Q: A tryptophan sits on a helix of this ABM domain-containing protein, at the site an antibody Fv is modelled to cover. What surrounds it?

Target: MVYTIVVHLYAKEGKEVEEKLRNKLIEASQVYSKDIETVGWHVMQDHQDPRKWCIVERYEHESSQKYHLGNPYWKTFDPYVIPLLDQPMDLRRFNELDTSKPVHVE

Starting Fv: VH: QVQLQQSGPRLVRPSQTLSLTCAISGDSDSFDDYFWSWIRQSPSRGLEWLGRTFPKDDENNYYAVSVKSRITVNPDTSRNQFTLQLNSVTPEDTALYYCARLEFTELWNYTPAYWGQGTLVTVSS VL: QSALTQPASVSGSPGQSITISCTGTSSDVGGLNYVSWYQQHPDKAPKVLLYDVSKRASGVSSRFSGSKSGNTASLTISGLQAEDQADYHCSSDTGSFYLVFGGGTKLTVL

The two are predicted to dock like this:
């Protein structure tokens, strides 16, 4: 069952902050998406509010997250991003539902 | 295995500055790559996180609200050590002071996993 | 920055199971905040037992387990042994901005 993490970020004001966060998130996606058993590591900016950002992390299993956590890239990623944020991150964990089979809705 | 060794005076008079040093050894990783914290412990308040520093960037320095106006945590990369300075101390600052390295555990979650030996500091006249 | 609430003391006999609670708010324990547990013997620094609510640190016995429900995290020690007599602390991390500890719980093994 794919294990999915959705992270919402709210950045400080400013064009410089927006540019730094955009570029760092792109780099992080390029690095983390290659980790073993990582289905995807997607980064996005809100359609209307440039201060709002989202990360969607998809792993083959909950145990697969250990490969992401073992990637030393966090040593540069975390301290770069944390001071760009205006509030703590909002992080939610999910088990992705299997939609490949028919269901009956009562 | 990283080891944290504390030093500093055990007695400080009220209104003076409490200063402690934490020296790092046995670490194969760069000192600059980690967050470092001071935590204190007293019978009345239990464990109390005081603040943290990141050697590469002081924008990652955060301090507890209760001490924010009086505290500074300074890294010194050339000596692999970091210091605590707490100004204008009162008897309520009497505590057992620990330094710690914060360990990445999950998703921007950091836990103090390596601790110094502790330094009991008494603030009295 | 509010302290988390723990019972001041708990006791148990060898072989029994005991549970220590750690109660916070929706802003810390009940929210996204990660919960860790520490064991502290007299005159020693705290030692991490659990992180991320239920994950055991390296070398920690499976007798130690953790859970969370609502605003309360719990540490359970099964098969209680004399060497388990110590102080136990919980903490909650607020996304690497602040760290908050509980008041501590003294476990007595009778």
């Amino acid at each position: 069952m794919v294990y999915t993490i959705v992270v919402h970020l709210y950045a400080k004001e400013g064009k410089e902050v927006e540019e730094k966060l955009r570029n760092k998130l792109i780099e992080a996606s390029q690095v983390y998406s290659k980790d073993i058993e990582t289905v995807g590591w997607h980064v996005m900016q809100d359609h209307q509010d440039p201060r709002k950002w989202c990360i969607v992390e998809r792993y083959e299993h909950e145990s697969s997250q250990k490969y992401h956590l073992g990637n030393p890239y966090w040593k540069t990623f975390d301290p770069y991003v944390i001071p760009l944020l205006d509030q703590p991150m909002d992080l939610r964990r999910f088990n992705e539902l299997d939609t490949s089979k028919p269901v009956h809705v009562e | 295995q990283v080891q944290l060794q504390q030093s500093g005076p055990r007695l400080v008079r009220p209104s003076q500055t409490l200063s402690l040093t934490c020296a790092i050894s046995g670490d194969s990783d760069s000192f600059d790559d980690y967050f470092w914290s001071w935590i204190r412990q007293s019978p009345s308040r239990g464990l109390e996180w005081l603040g943290r520093t990141f050697p590469k960037d002081d924008e990652n320095n955060y301090y507890a609200v209760s001490v924010k106006s009086r505290i500074t945590v300074n890294p010194d990369t050339s000596r692999n050590q970091f210091t605590l300075q707490l100004n204008s101390v009162t008897p309520e600052d009497t505590a057992l002071y620990y330094c710690a390295r914060l360990e990445f555990t999950e998703l921007w979650n950091y836990t103090p996993a390596y601790w110094g030996q502790g330094t009991l500091v008494t603030v009295s006249s | 920055q509010s302290a988390l609430t723990q019972p001041a003391s708990v006791s148990g006999s060898p072989g029994q199971s005991i549970t220590i609670s750690c109660t916070g708010t929706s802003s810390d324990v009940g929210g996204l905040n990660y919960v860790s547990w520490y064991q502290q013997h007299p005159d020693k620094a705290p030692k991490v037992l659990l992180y991320d609510v239920s994950k055991r640190a390296s070398g920690v016995s499976s007798r130690f387990s953790g859970s969370k429900s609502g605003n309360t995290a719990s540490l359970t020690i099964s098969g209680l042994q004399a060497e388990d007599q110590a102080d136990y602390h919980c903490s909650s991390d607020t996304g690497s901005f602040y760290l908050v500890f509980g008041g501590g719980t003294k476990l007595t093994v009778l």

A: Trp74 belongs to a helical stretch with Phe77, Asp78, Pro79 and Ile82. Loop residue Met89 and strand residues such as Leu91 and Arg93 extend the site. Every structure and outcome here is computed, and none is measured. H: and L: mark the antibody's heavy and light chains, target residues have no prefix, and numbering is sequential along each chain.

Q: What does H:Trp108→Phe do in CDR-H3?

A: Predicted affinity increases greatly, making this the current lead. Phenylalanine keeps the contacts with Phe77, Asp78, Val81 and Met89, adds Ile82 and Leu85, and hydrogen-bonds through its backbone to Asp78. The smaller ring probably settles better among these mostly nonpolar residues.

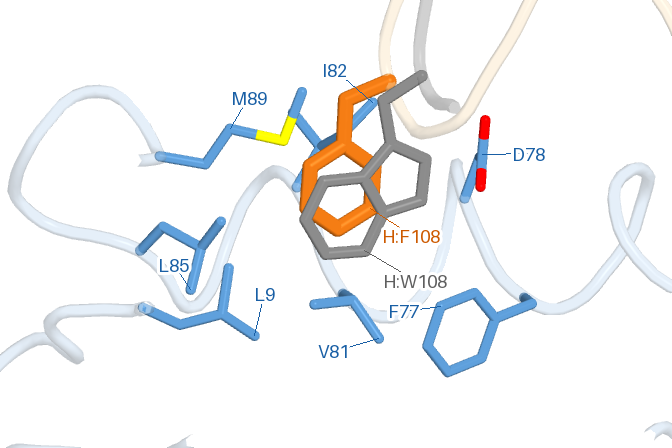
H:Trp108→Phe, old side chain gray and new orange, with target residues including Phe77, Ile82 and Met89 in blue. Throughout, dashed lines are the polar contacts of just the one model drawn; the description keeps to bonds found in a majority of the models.

Q: Building on that, what about H:Glu59→Asp/H:Leu107→Tyr/L:Thr94→Ala?

A: Computed binding drops sharply. In the current lead, H:Glu59 meets Pro83, H:Leu107 lies against Val7, Phe77 and Met89, and L:Thr94 grazes Pro88. The variant cannot be placed reliably, so contacts cannot assign blame.

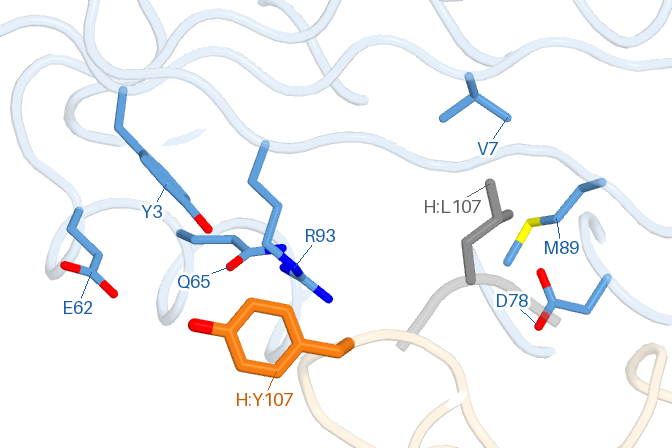
H:Leu107→Tyr overlaid on the earlier design's pose, near Val7, Gln65 and Met89.

Q: And H:Phe108→Tyr?

A: It is predicted to weaken binding greatly. The ring keeps Phe77 and Met89 and reaches Val7, but loses Val81, Ile82, Leu85 and the Asp78 hydrogen bond. New polar contacts from the light chain do not compensate. A hydroxyl is probably costly to bury here.

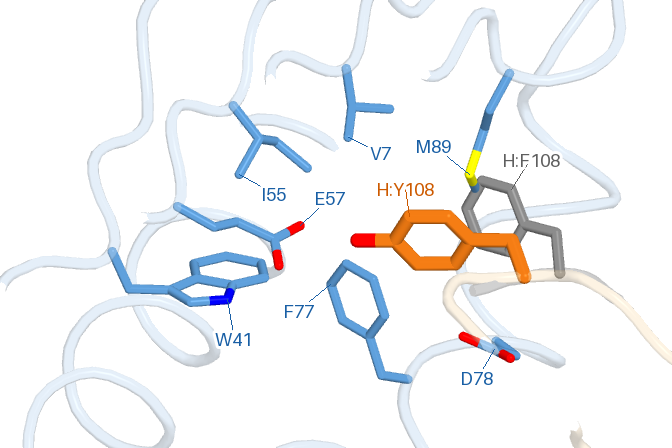
H:Phe108→Tyr with Val7, Phe77, Asp78 and Met89.

Q: How does H:Phe104→Arg fare in the same loop?

A: Predicted affinity stays about level, and the mutation is not kept. Arginine still touches Trp74 but trades Leu69 for a salt bridge with Asp78, which may offset the lost nonpolar contact.

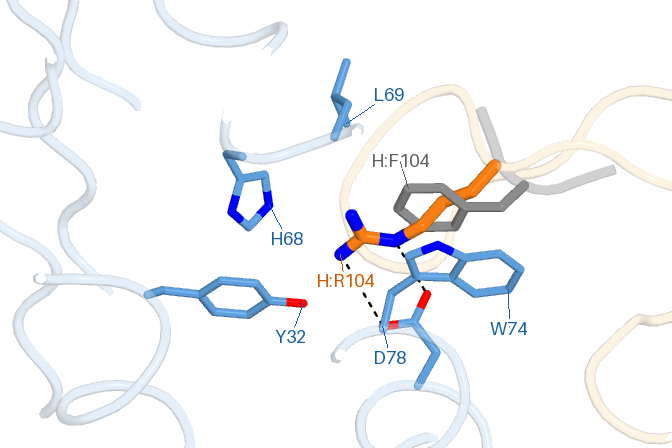
H:Phe104→Arg beside Leu69, Trp74 and Asp78.

Q: What about H:Phe104→Leu/L:Ser96→Ile/L:Phe97→Met?

A: That design comes out behind in the prediction. Leucine preserves the Leu69 and Trp74 contacts, and neither residue at L:96 engages the target steadily. In CDR-L3, L:Phe97 rested against Ile82 and Leu85, whereas methionine only brushes Ile82. That loss may matter, but it is not isolated.

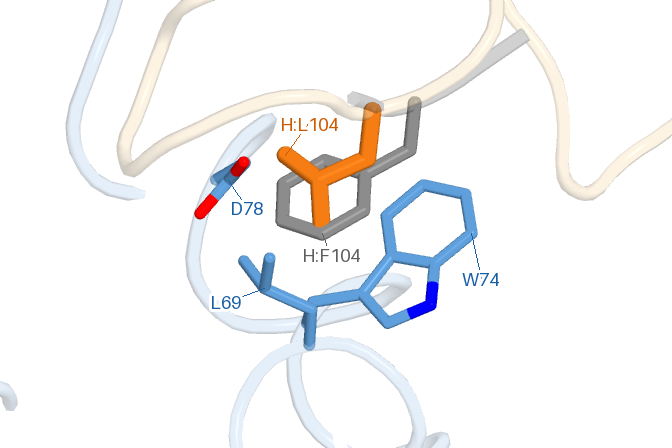
H:Phe104→Leu with Leu69, Trp74 and Asp78.

Q: And L:Gly95→Ile in CDR-L3?

A: Computed binding is essentially unchanged, so glycine stays. Glycine skims Pro88 and Met89, and isoleucine skims only Pro88. The extra bulk apparently finds little to hold.

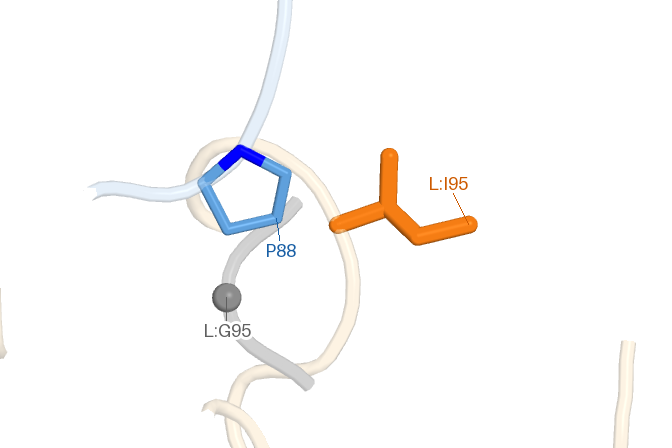
L:Gly95→Ile near Pro88.

Q: What happens with H:Phe35→Trp/H:Arg52→Lys/H:Glu106→Lys?

A: Predicted affinity decreases steeply. Lysine at H:106 keeps Leu69 but loses glutamate's hydrogen bond to Gln65 and salt bridge with Arg93. Contact between H:35 and Pro79 thins, and H:52 loses its faint touch on Ile82. Reversing a charge near Arg93 is a plausible cause, though all three mutations could contribute.

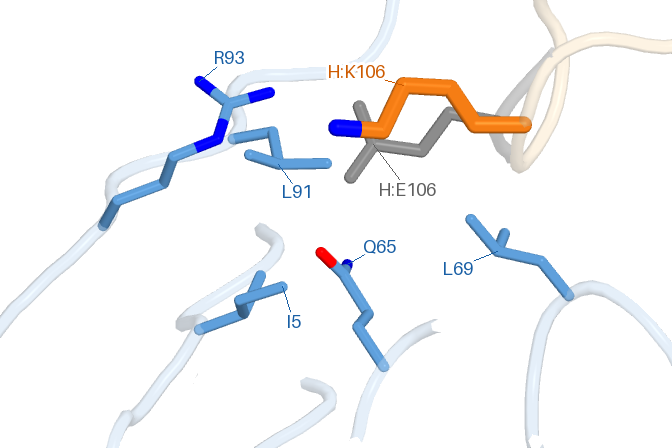
H:Glu106→Lys with Gln65, Leu69 and Arg93.

Q: What does H:Leu107→Val do in CDR-H3?

A: It is predicted to impair binding. Leucine nestles against Val7, Phe77 and Met89, while valine loses Val7 and makes only glancing contacts. It seems too short to reach the strand.

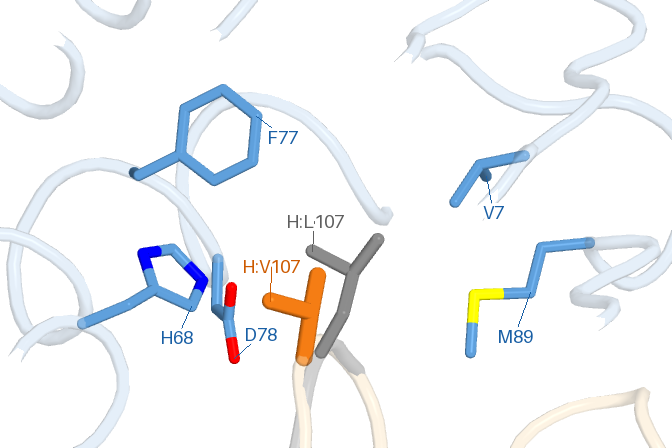
H:Leu107→Val with Val7, Phe77 and Met89.

Q: And H:Phe54→Tyr/L:Tyr34→Phe/L:Ser96→Tyr?

A: Computed binding goes up, and all three mutations enter the current lead. H:54 in CDR-H2 still meets Pro79, and L:34 in CDR-L1 still meets Met89. L:Tyr96 lies against the loop residue Pro88, where serine had no lasting contact. Aromatic rings pair well with proline, which may explain the gain, but the credit belongs to the set.

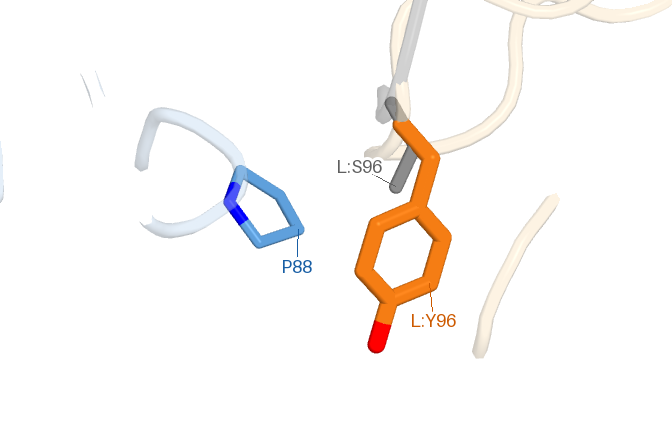
L:Ser96→Tyr beside Pro88.

Q: From there, what about H:Asn60→Gly in CDR-H2?

A: This design falls far behind in the prediction. Asparagine hydrogen-bonds to the Pro79 backbone and touches both Pro79 and Pro83. With glycine, no dependable arrangement of the complex emerges. Removing the side chain may cost an anchor and loosen the loop.

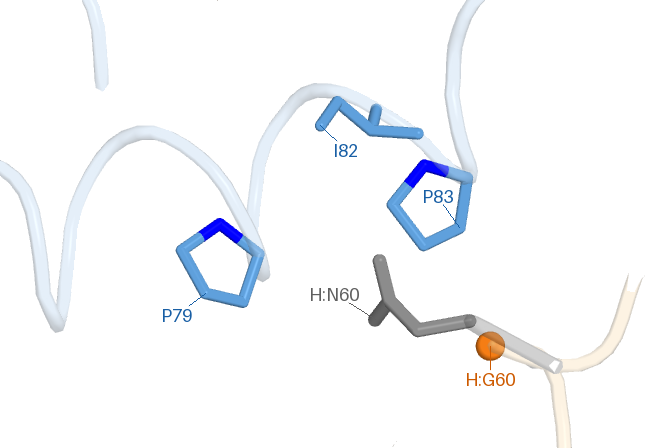
H:Asn60→Gly with Pro79, Ile82 and Pro83.

Q: How about H:Asn60→Thr/L:Leu32→Tyr/L:Asp52→Pro?

A: Predicted affinity decreases. Threonine still touches both prolines but lacks the hydrogen bond, and proline in CDR-L2 removes a salt bridge with Arg93. L:32 shifts from Asp90 and Arg92 to Met89 and Leu91, hydrogen-bonding to the Met89 backbone. The losses seem to outweigh the gains, though their shares are unknown.

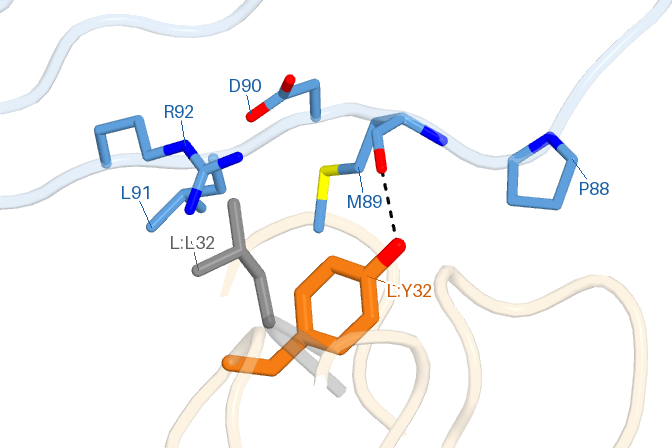
L:Leu32→Tyr alongside Met89, Asp90, Leu91 and Arg92.

Q: What does H:Leu107→Tyr do alone?

A: Computed binding goes down. Tyrosine keeps Met89, reaches Ile5 and Leu91, and hydrogen-bonds to Glu57 and Gln65, but gives up Val7 and Phe77. Together with the valine result, this suggests that leucine's fit matters more than added polar bonds.

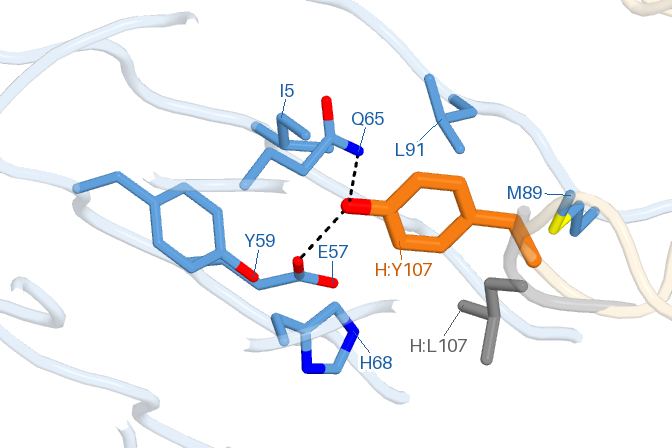
H:Leu107→Tyr with Ile5, Glu57, Gln65 and Leu91.

Q: And H:Phe35→Met/H:Phe104→Trp/H:Phe108→Ile?

A: These are predicted to impair binding severely. The replaced rings contacted Pro79 from H:35, Leu69 and Trp74 from H:104, and the nonpolar cluster around Phe77 from H:108. The variant has no trustworthy placement, so its contacts offer no explanation.

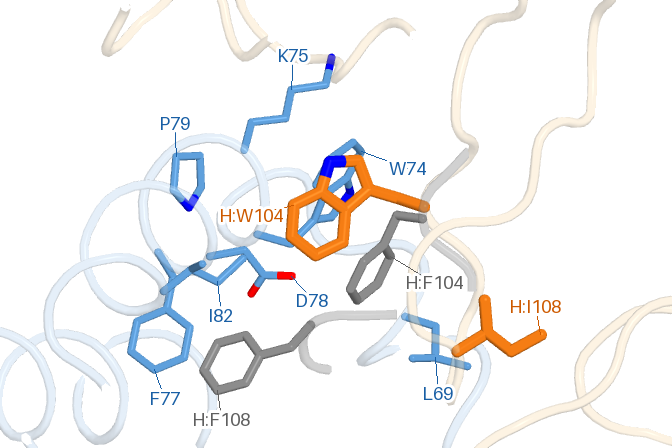
H:Phe104→Trp/H:Phe108→Ile overlaid on the earlier design's pose, near Trp74, Phe77 and Ile82.

Q: What about H:Phe35→Val/H:Phe104→Trp/H:Phe108→Met?

A: Predicted affinity again decreases greatly, and the complex remains uncertain. Both designs replace the same phenylalanines and share H:Trp104, so the cost of that larger ring cannot be separated from losing the other two.

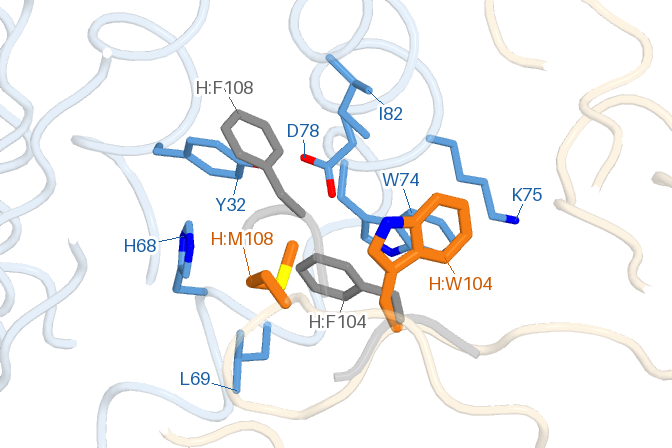
H:Phe104→Trp/H:Phe108→Met overlaid on the earlier design's pose, near Leu69, Trp74 and Asp78.

Q: Which design is best overall?

A: The one carrying H:Phe54→Tyr/H:Trp108→Phe/L:Tyr34→Phe/L:Ser96→Tyr. It comes out far ahead of the start in the prediction, with a confidently modelled interface.

Its sequence: VH: QVQLQQSGPRLVRPSQTLSLTCAISGDSDSFDDYFWSWIRQSPSRGLEWLGRTYPKDDENNYYAVSVKSRITVNPDTSRNQFTLQLNSVTPEDTALYYCARLEFTELFNYTPAYWGQGTLVTVSS VL: QSALTQPASVSGSPGQSITISCTGTSSDVGGLNFVSWYQQHPDKAPKVLLYDVSKRASGVSSRFSGSKSGNTASLTISGLQAEDQADYHCSSDTGYFYLVFGGGTKLTVL

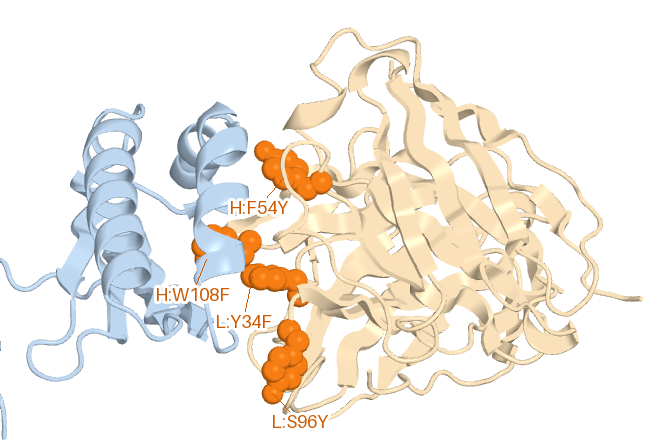
The whole complex, target pale blue and antibody pale orange, with side chains that differ from the start as orange spheres.

Q: So what does this target want from a binder?

A: The predictions favor closely fitted nonpolar side chains in CDR-H3: phenylalanine at H:108 against Phe77, Val81, Ile82 and Met89, and leucine at H:107 reaching Val7. They also favor asparagine at H:60, bonded to the Pro79 backbone.

Combined mutations give less direct support to acidic residues at H:106 and L:52 facing Arg93, phenylalanines at H:35 and L:97 along the helix, and tyrosine at L:96 on Pro88. H:Tyr110 contacts Trp74 and Asp78 but is never varied. There is some latitude at H:104, which accepts arginine, and L:95, which accepts isoleucine.

The predictions argue against tryptophan or tyrosine at H:108, valine or tyrosine at H:107, glycine at H:60 and, more tentatively, a positive charge at H:106.